Biochemist: How does a binder cover exposed hydrophobic side chains when charges of both signs lie among them? That is the problem at this mostly helical site on a DUF982 domain-containing protein from Rhizobiaceae.

The target is: MNDKRFPTPVRVILKQSQENIIASAWDAVEFLRRWPGKRGIAYRRALQHCLDALDGIRSPKKAWASFIAAMKEEGLLA

The starting minibinder, 79 residues long, is: SQREKAARVRSVVARLKKPATKEIERLAGAGELTIPAVEEIGRVMAKQVRKELTDPEMIEEALRRVRVFLLYVLLAVDA

Computed backbone of the complex, before any changes:
């Protein structure tokens, strides 16, 4: 299975955490799986779209945009 | 060939998904589809992958495909 690379890596920082570089849909689903915060609509959409990208039924660009939106809502973008 | 390996991985995973899907549907209908139940199905599928495949690269790819399948299921449970 291809990791489905994002157009550009996403830098995310949890409060008091080291920087995480999320460069693919695979990286994103692993990050979201370990997510300690709220799993609201944006989280669920990001997880859905990243899984769809790994299945080859949605573009990595769409998954990337949805992941960014989820991280932005939670204030995690570096 | 790499093409043959990829086809075999897809075939093995597709075949393992069928009984897993039936069990997931049964548990869901009974109100028993929980995170531990999904994890147990995953453990059984992973055991079968290792029983049917010996090439480490094929095993790794099959296990990644199983993980994706189970994450979809968990997405539905974790509503």
């Amino acid at each position: 299975m291809n990791d489905k690379r994002f157009p550009t890596p996403v830098r995310v920082i949890l409060k008091q955490s080291q920087e995480n570089i999320i460069a693919s849909a695979w990286d994103a689903v692993e990050f979201l799986r370990r997510w300690p915060g709220k799993r609201g609509i944006a989280y669920r959409r990001a997880l859905q779209h990243c899984l769809d990208a790994l299945d080859g039924i949605r573009s990595p660009k769409k998954a990337w945009a949805s992941f960014i939106a989820a991280m932005k809502e939670e204030g995690l973008l570096a | 060939s790499q093409r043959e390996k990829a086809a075999r991985v897809r075939s093995v995973v597709a075949r393992l998904k069928k009984p897993a899907t039936k069990e997931i549907e049964r548990l869901a209908g009974a109100g028993e589809l929980t995170i531990p139940a999904v994890e147990e199905i995953g453990r059984v599928m992973a055991k079968q992958v290792r029983k049917e495949l010996t090439d480490p690269e094929m095993i790794e790819e099959a296990l990644r495909r199983v993980r994706v399948f189970l994450l979809y299921v968990l997405l539905a449970v974790d509503a």

Structural biologist: The binder meets the site with its third helix. Every binder position we discuss, from 61 to 78, lies in that helix; lower numbers belong to the target. All structures and outcomes here are computed, not measured.

Biochemist: Binder D78 forms a salt bridge with target R39 and a backbone hydrogen bond with R44. Is D78L better, worse or the same?

Structural biologist: Far worse, by prediction, with no reliable placement of the binder. Losing the charge pair may be the cause. The start remains our working design.

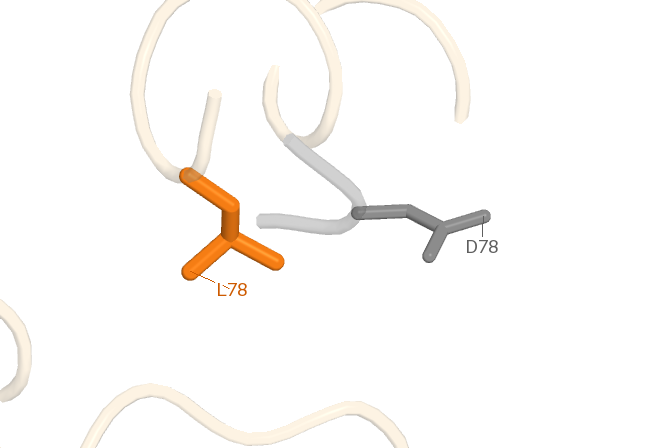
D78L, with the old side chain gray and the new one orange; target residues, blue in other close-ups, are too distant to draw. The close-ups each come from a single predicted structure, whose polar contacts are dashed; the discussion ignores those that don't recur across predictions.

Biochemist: Binder R65 grazes target M1, while V68 rests against M1 and L54. How would binding shift with R65M/V68I?

Structural biologist: It would likely weaken, and the modelled arrangement is uncertain. Isoleucine may crowd the patch, but the two changes cannot be separated.

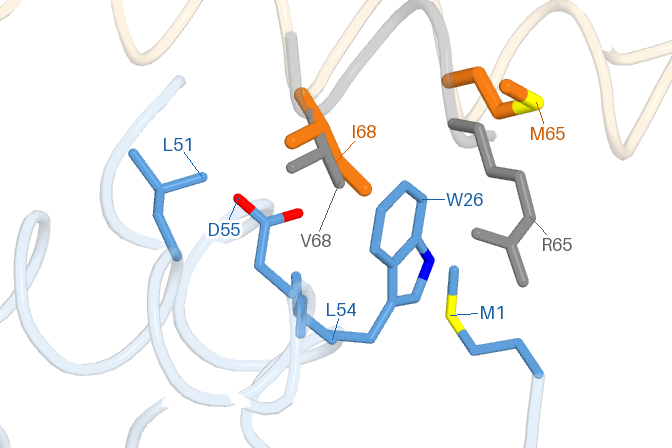
R65M/V68I with target M1, W26, L51, L54 and D55.

Biochemist: Binder R67 lies against target W26 and pairs with E30, close to positive R33. Does R67T damage binding?

Structural biologist: It doesn't; predicted binding improves, and we keep it. Threonine touches W26 and R33, while binder V68 gains L51 and L71 loses V29. Relieving the repulsion between arginines plausibly outweighs the lost salt bridge.

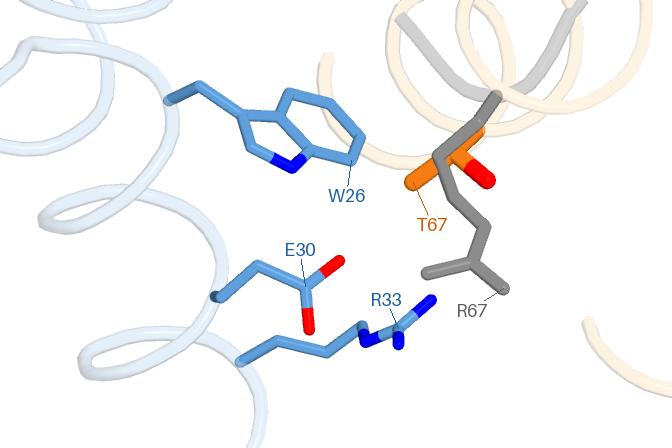
R67T with target W26, E30 and R33.

Biochemist: Binder R64 forms a salt bridge with target D3 and leans on W26. Is R64Y harmful or helpful?

Structural biologist: Very harmful in the prediction, which gives no dependable complex. Tyrosine cannot offer D3 a positive partner, and that probably matters.

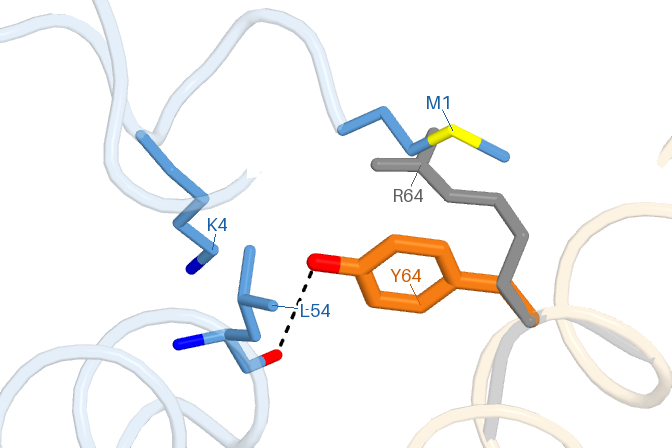
R64Y with target M1, K4 and L54, the old binder overlaid on the new pose.

Biochemist: Which way does affinity move with R64V, replacing that same partner of D3 and W26?

Structural biologist: Sharply downward, as computed. Valine still touches W26, but the salt bridge goes, and binder E61 and V68 both lose target M1. The charge pair may help hold the target's N-terminal loop in place.

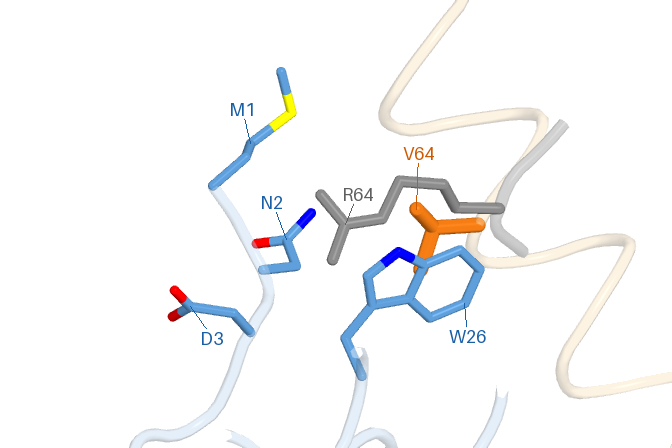
R64V with target M1, N2, D3 and W26.

Biochemist: Binder L75 nestles among target R44, L47 and Q48, with a backbone hydrogen bond to R44. Does L75D make the association less stable?

Structural biologist: Yes, much less stable in the model, with no clear docking. Burying a carboxylate there is probably costly, even near an arginine.

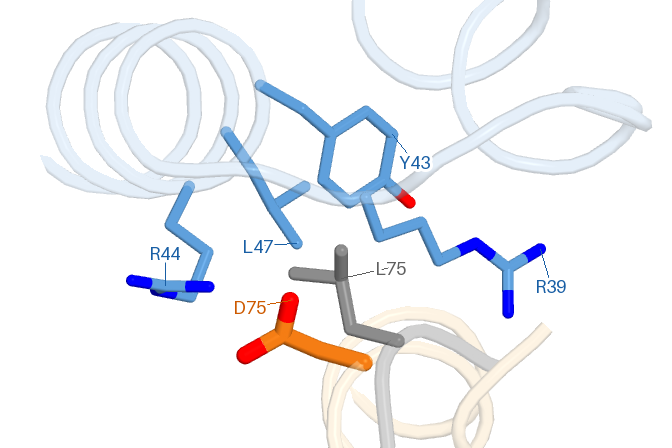
L75D with target R39, Y43, R44 and L47, the old binder overlaid on the new pose.

Biochemist: Binder E61 touches target M1 and hydrogen-bonds to its backbone. Is E61D better than the working design, worse or the same?

Structural biologist: Predicted to be better, so it joins R67T. Aspartate keeps both interactions, and binder V68 gains packing on target L54 relative to the preceding design. A shorter side chain may give up less freedom to make the same bond.

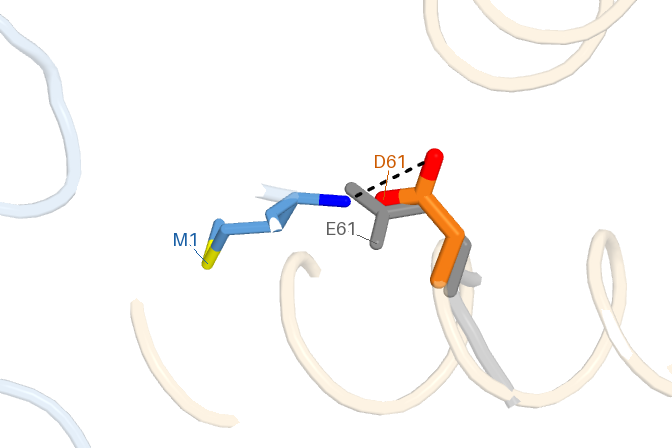
E61D with target M1.

Biochemist: Binder D61 now holds target M1, and L71 lies against R33 and L51. How would binding shift with D61F/L71D?

Structural biologist: It is expected to weaken greatly, and no trustworthy pose emerges. Phenylalanine cannot accept the hydrogen bond, and aspartate puts charge beside a leucine; either could be responsible.

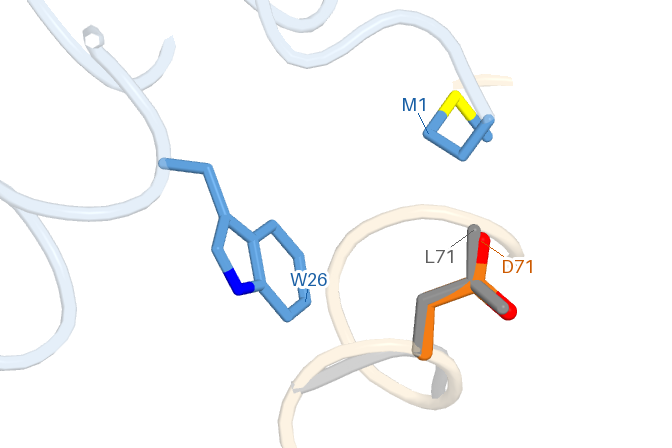
L71D with target M1 and W26, the old binder overlaid on the new pose.

Biochemist: Does D61L alone, at that M1 contact, damage binding?

Structural biologist: It does; predicted binding suffers badly. Leucine only brushes M1. It resembles aspartate in shape, so the missing polar group is the likely reason.

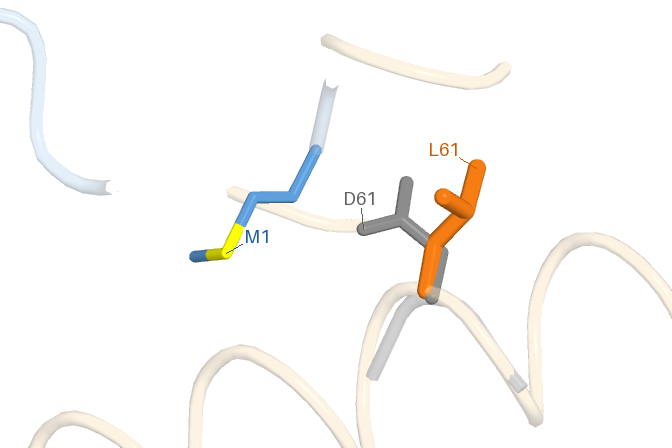
D61L with target M1.

Biochemist: In the working design, binder D78 only skims target R39 and R44. Is D78A harmful or helpful?

Structural biologist: Harmful, the model says. Alanine makes no lasting contact and may be too short, though such faint original contacts hardly explain the loss.

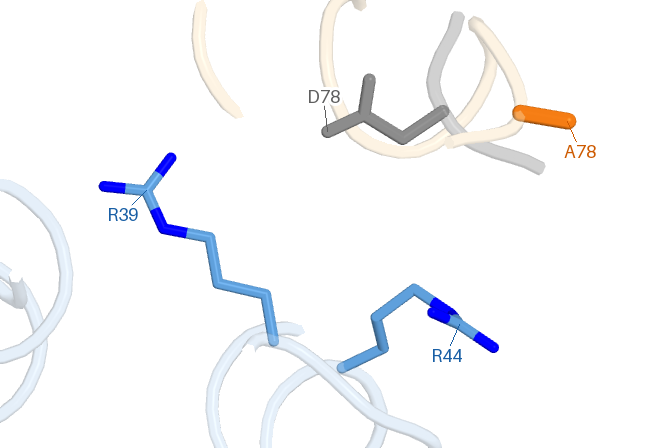
D78A with target R39 and R44.

Biochemist: Which way does affinity move if D78E lengthens that lightly engaged side chain?

Structural biologist: Predicted affinity stays about where it is. Glutamate forms a salt bridge with target R39, perhaps offset by the cost of shedding water and ordering a flexible chain. We retain D78.

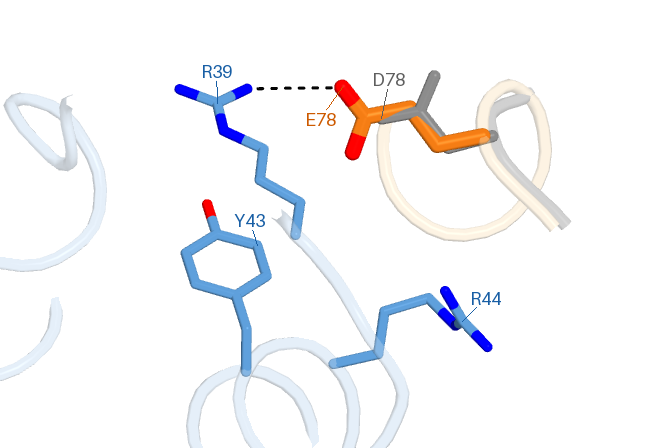
D78E with target R39, Y43 and R44.

Biochemist: Binder Y72 lies on target L51 and D55, hydrogen-bonding to the L51 and D52 backbone and the D52 and D55 side chains. Does Y72F destabilize the association?

Structural biologist: Yes, severely in the prediction, leaving the binder's position unresolved. Only the hydroxyl is removed, which suggests that its hydrogen bonds anchor this region.

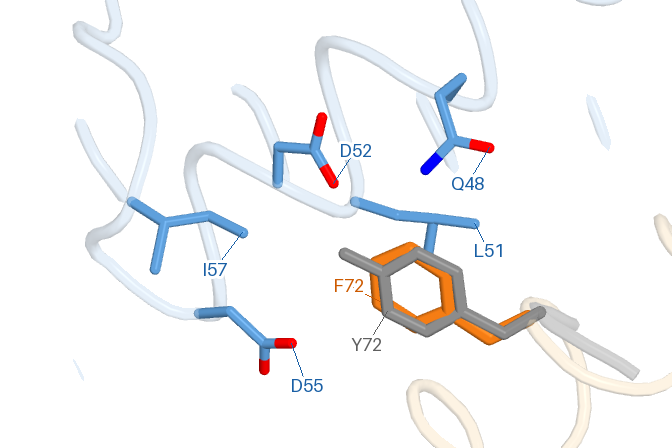
Y72F with target Q48, L51, D52, D55 and I57.

Biochemist: Binder R64 still meets target D3 and W26, and D78 scarcely reaches R39 and R44. Is the R64K/D78L mutant better, worse or the same?

Structural biologist: Better, as modelled, and it becomes the working design. Lysine keeps D3 and W26 and adds M1; leucine settles against R39 and R44, presumably along their hydrocarbon stems. Binder L71 regains V29, while T67 loses R33 and L75 loses its backbone hydrogen bond. Neither change can take sole credit. D78L alone fares very poorly in the starting design, so its surroundings seem to matter.

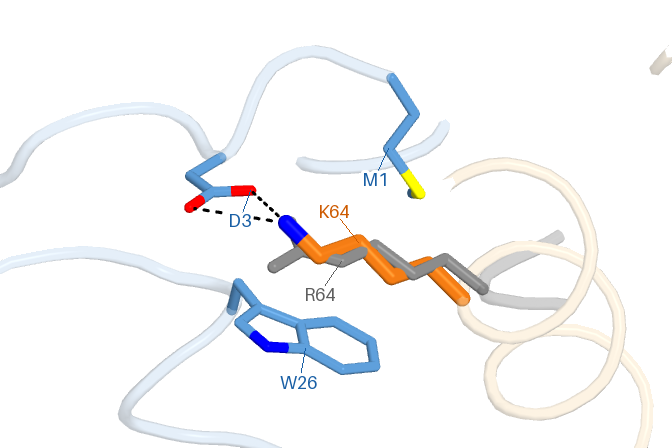
R64K with target M1, D3 and W26.

Biochemist: Binder T67 now touches just target W26. How would binding shift with T67G?

Structural biologist: It is predicted to weaken greatly, with no convincing complex. Glycine leaves no side chain against the tryptophan and probably loosens the helix too.

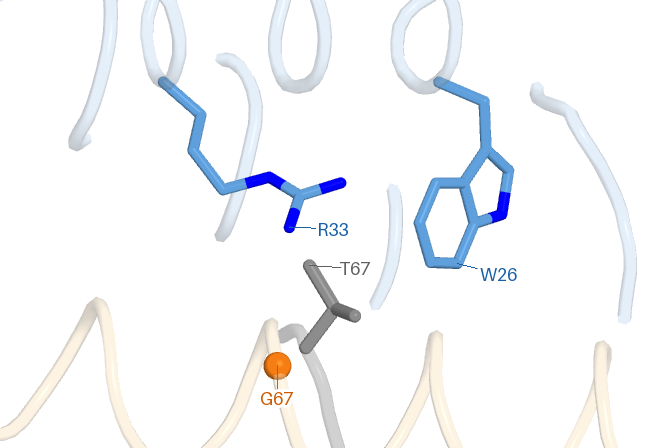
T67G with target W26 and R33.

Biochemist: Binder K64 contacts target M1, D3 and W26, while Y72 bonds with L51, D52 and D55. Does K64R/Y72R damage binding?

Structural biologist: It does; computed binding suffers. R72 forms salt bridges with D52 and D55 and keeps the L51 contacts, but lacks the D52 backbone bond. R64 keeps D3 and W26 without M1, and binder V68 loses L54. The new charge pairs apparently fail to offset a poorer fit, though either change could be at fault.

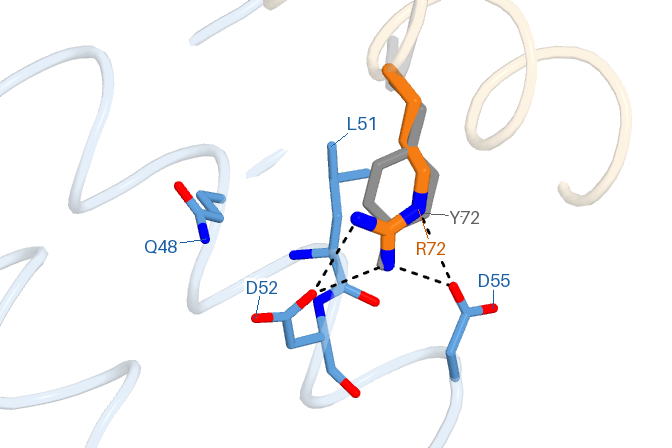
Y72R with target Q48, L51, D52 and D55.

Biochemist: With binder K64 paired to target D3, and L78 against R39 and R44, is K64N/L78D harmful or helpful?

Structural biologist: Very harmful, by prediction. D78 pairs with R39, but asparagine loses D3 and M1 and hardly reaches W26. Binder D61 also loses its hydrogen bond, and L71 loses V29. The loosened grip on M1 recalls R64V, although position 78 may contribute to the decline.

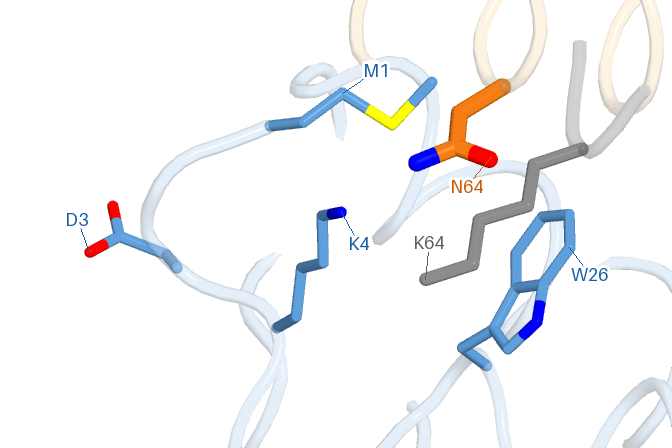
K64N with target M1, D3, K4 and W26.

Biochemist: Binder L75 still sits among target R44, L47 and Q48. Which way does affinity move with L75D in this background?

Structural biologist: Steeply downward again in the model, with no settled pose. The same result in both backgrounds suggests this spot needs a nonpolar side chain.

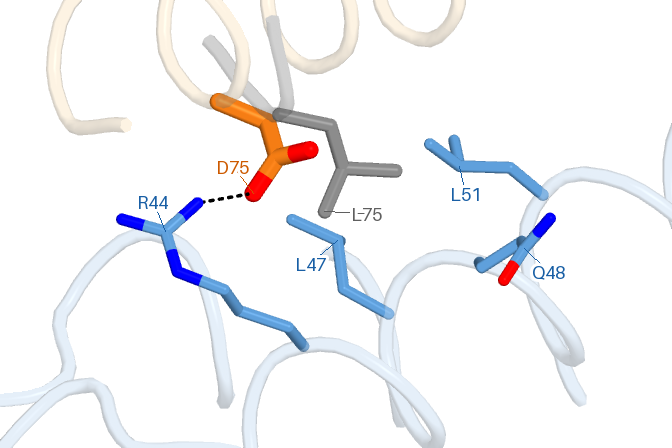
L75D with target R44, L47, Q48 and L51.

Biochemist: Does K64M, replacing the binder lysine that meets target M1, D3 and W26, make the association less stable?

Structural biologist: Yes, far less stable as predicted, and the docking is uncertain. Methionine offers similar reach without charge, pointing again to the D3 salt bridge.

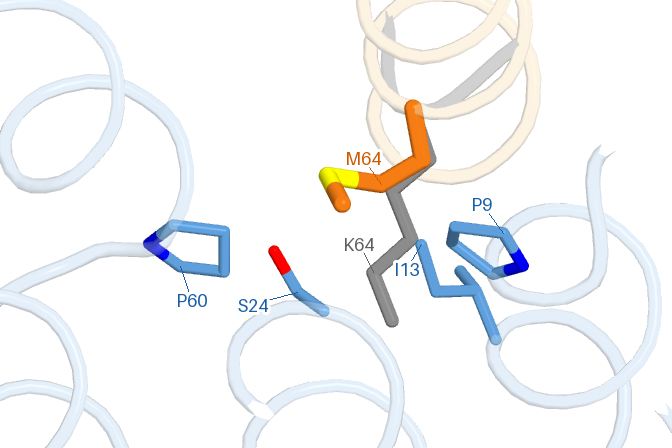
K64M with target P9, I13, S24 and P60, the old binder overlaid on the new pose.

Biochemist: Binder D61 hydrogen-bonds to target M1, and Y72 to L51, D52 and D55. Is D61W/Y72D better, worse or the same?

Structural biologist: Far worse in the prediction, with no credible placement. Tryptophan removes a hydrogen-bond acceptor, and aspartate would face two acidic residues. Both could hurt, in unknown shares.

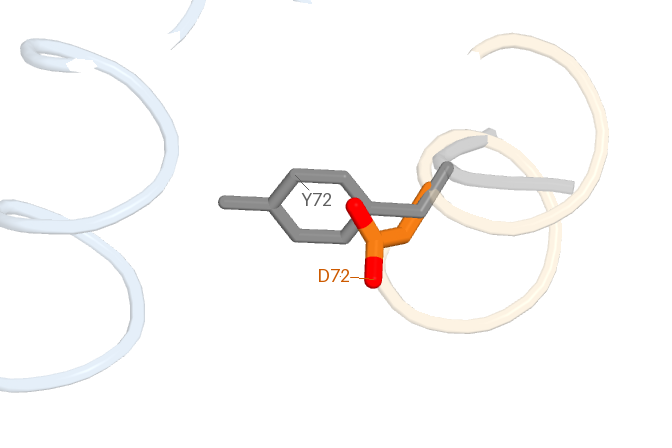
Y72D, the old binder overlaid on the new pose, with no target residue near enough to draw.

Biochemist: Which design comes out best overall?

Structural biologist: E61D/R64K/R67T/D78L. Its predicted binding is far better than the start's, and its interface is modelled with confidence.

Its sequence is: SQREKAARVRSVVARLKKPATKEIERLAGAGELTIPAVEEIGRVMAKQVRKELTDPEMIEDALKRVTVFLLYVLLAVLA

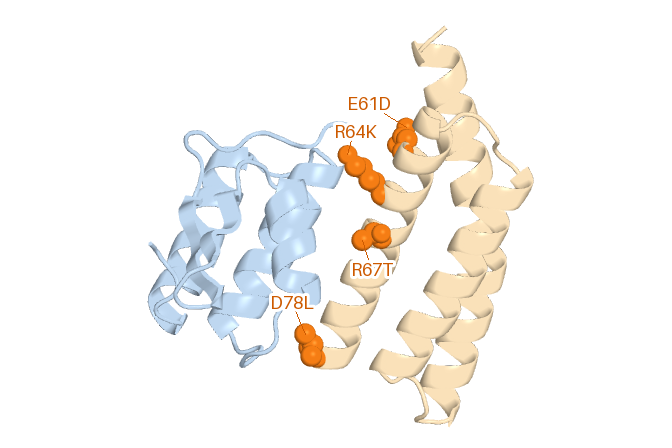
The whole final complex, with the target pale blue, the binder pale orange and the side chains that differ from the start as orange spheres.

Biochemist: What does this target want from a binder, then?

Structural biologist: The predictions favor a helix with a nonpolar face and precisely placed polar groups. At the target's N-terminal loop, they favor aspartate at binder position 61 for the M1 backbone and a positive side chain at 64 for D3, lysine in the best design. At 67, threonine against W26 does better than arginine or glycine.

Binder V68, L71 and L75 cover the patch around target V29, L47, L51 and L54, although only L75 is examined alone. Position 72 calls for tyrosine, whose hydroxyl appears central to the bonds with L51, D52 and D55. Position 78 depends on context: leucine against R39 and R44 belongs to the best design, but shows no benefit by itself.

The predictions argue against hydrophobic replacements at 61, neutral ones at 64, positive charge beside target R33, acids in the nonpolar face and loss of the Y72 hydroxyl. They also caution that an added salt bridge need not improve a design.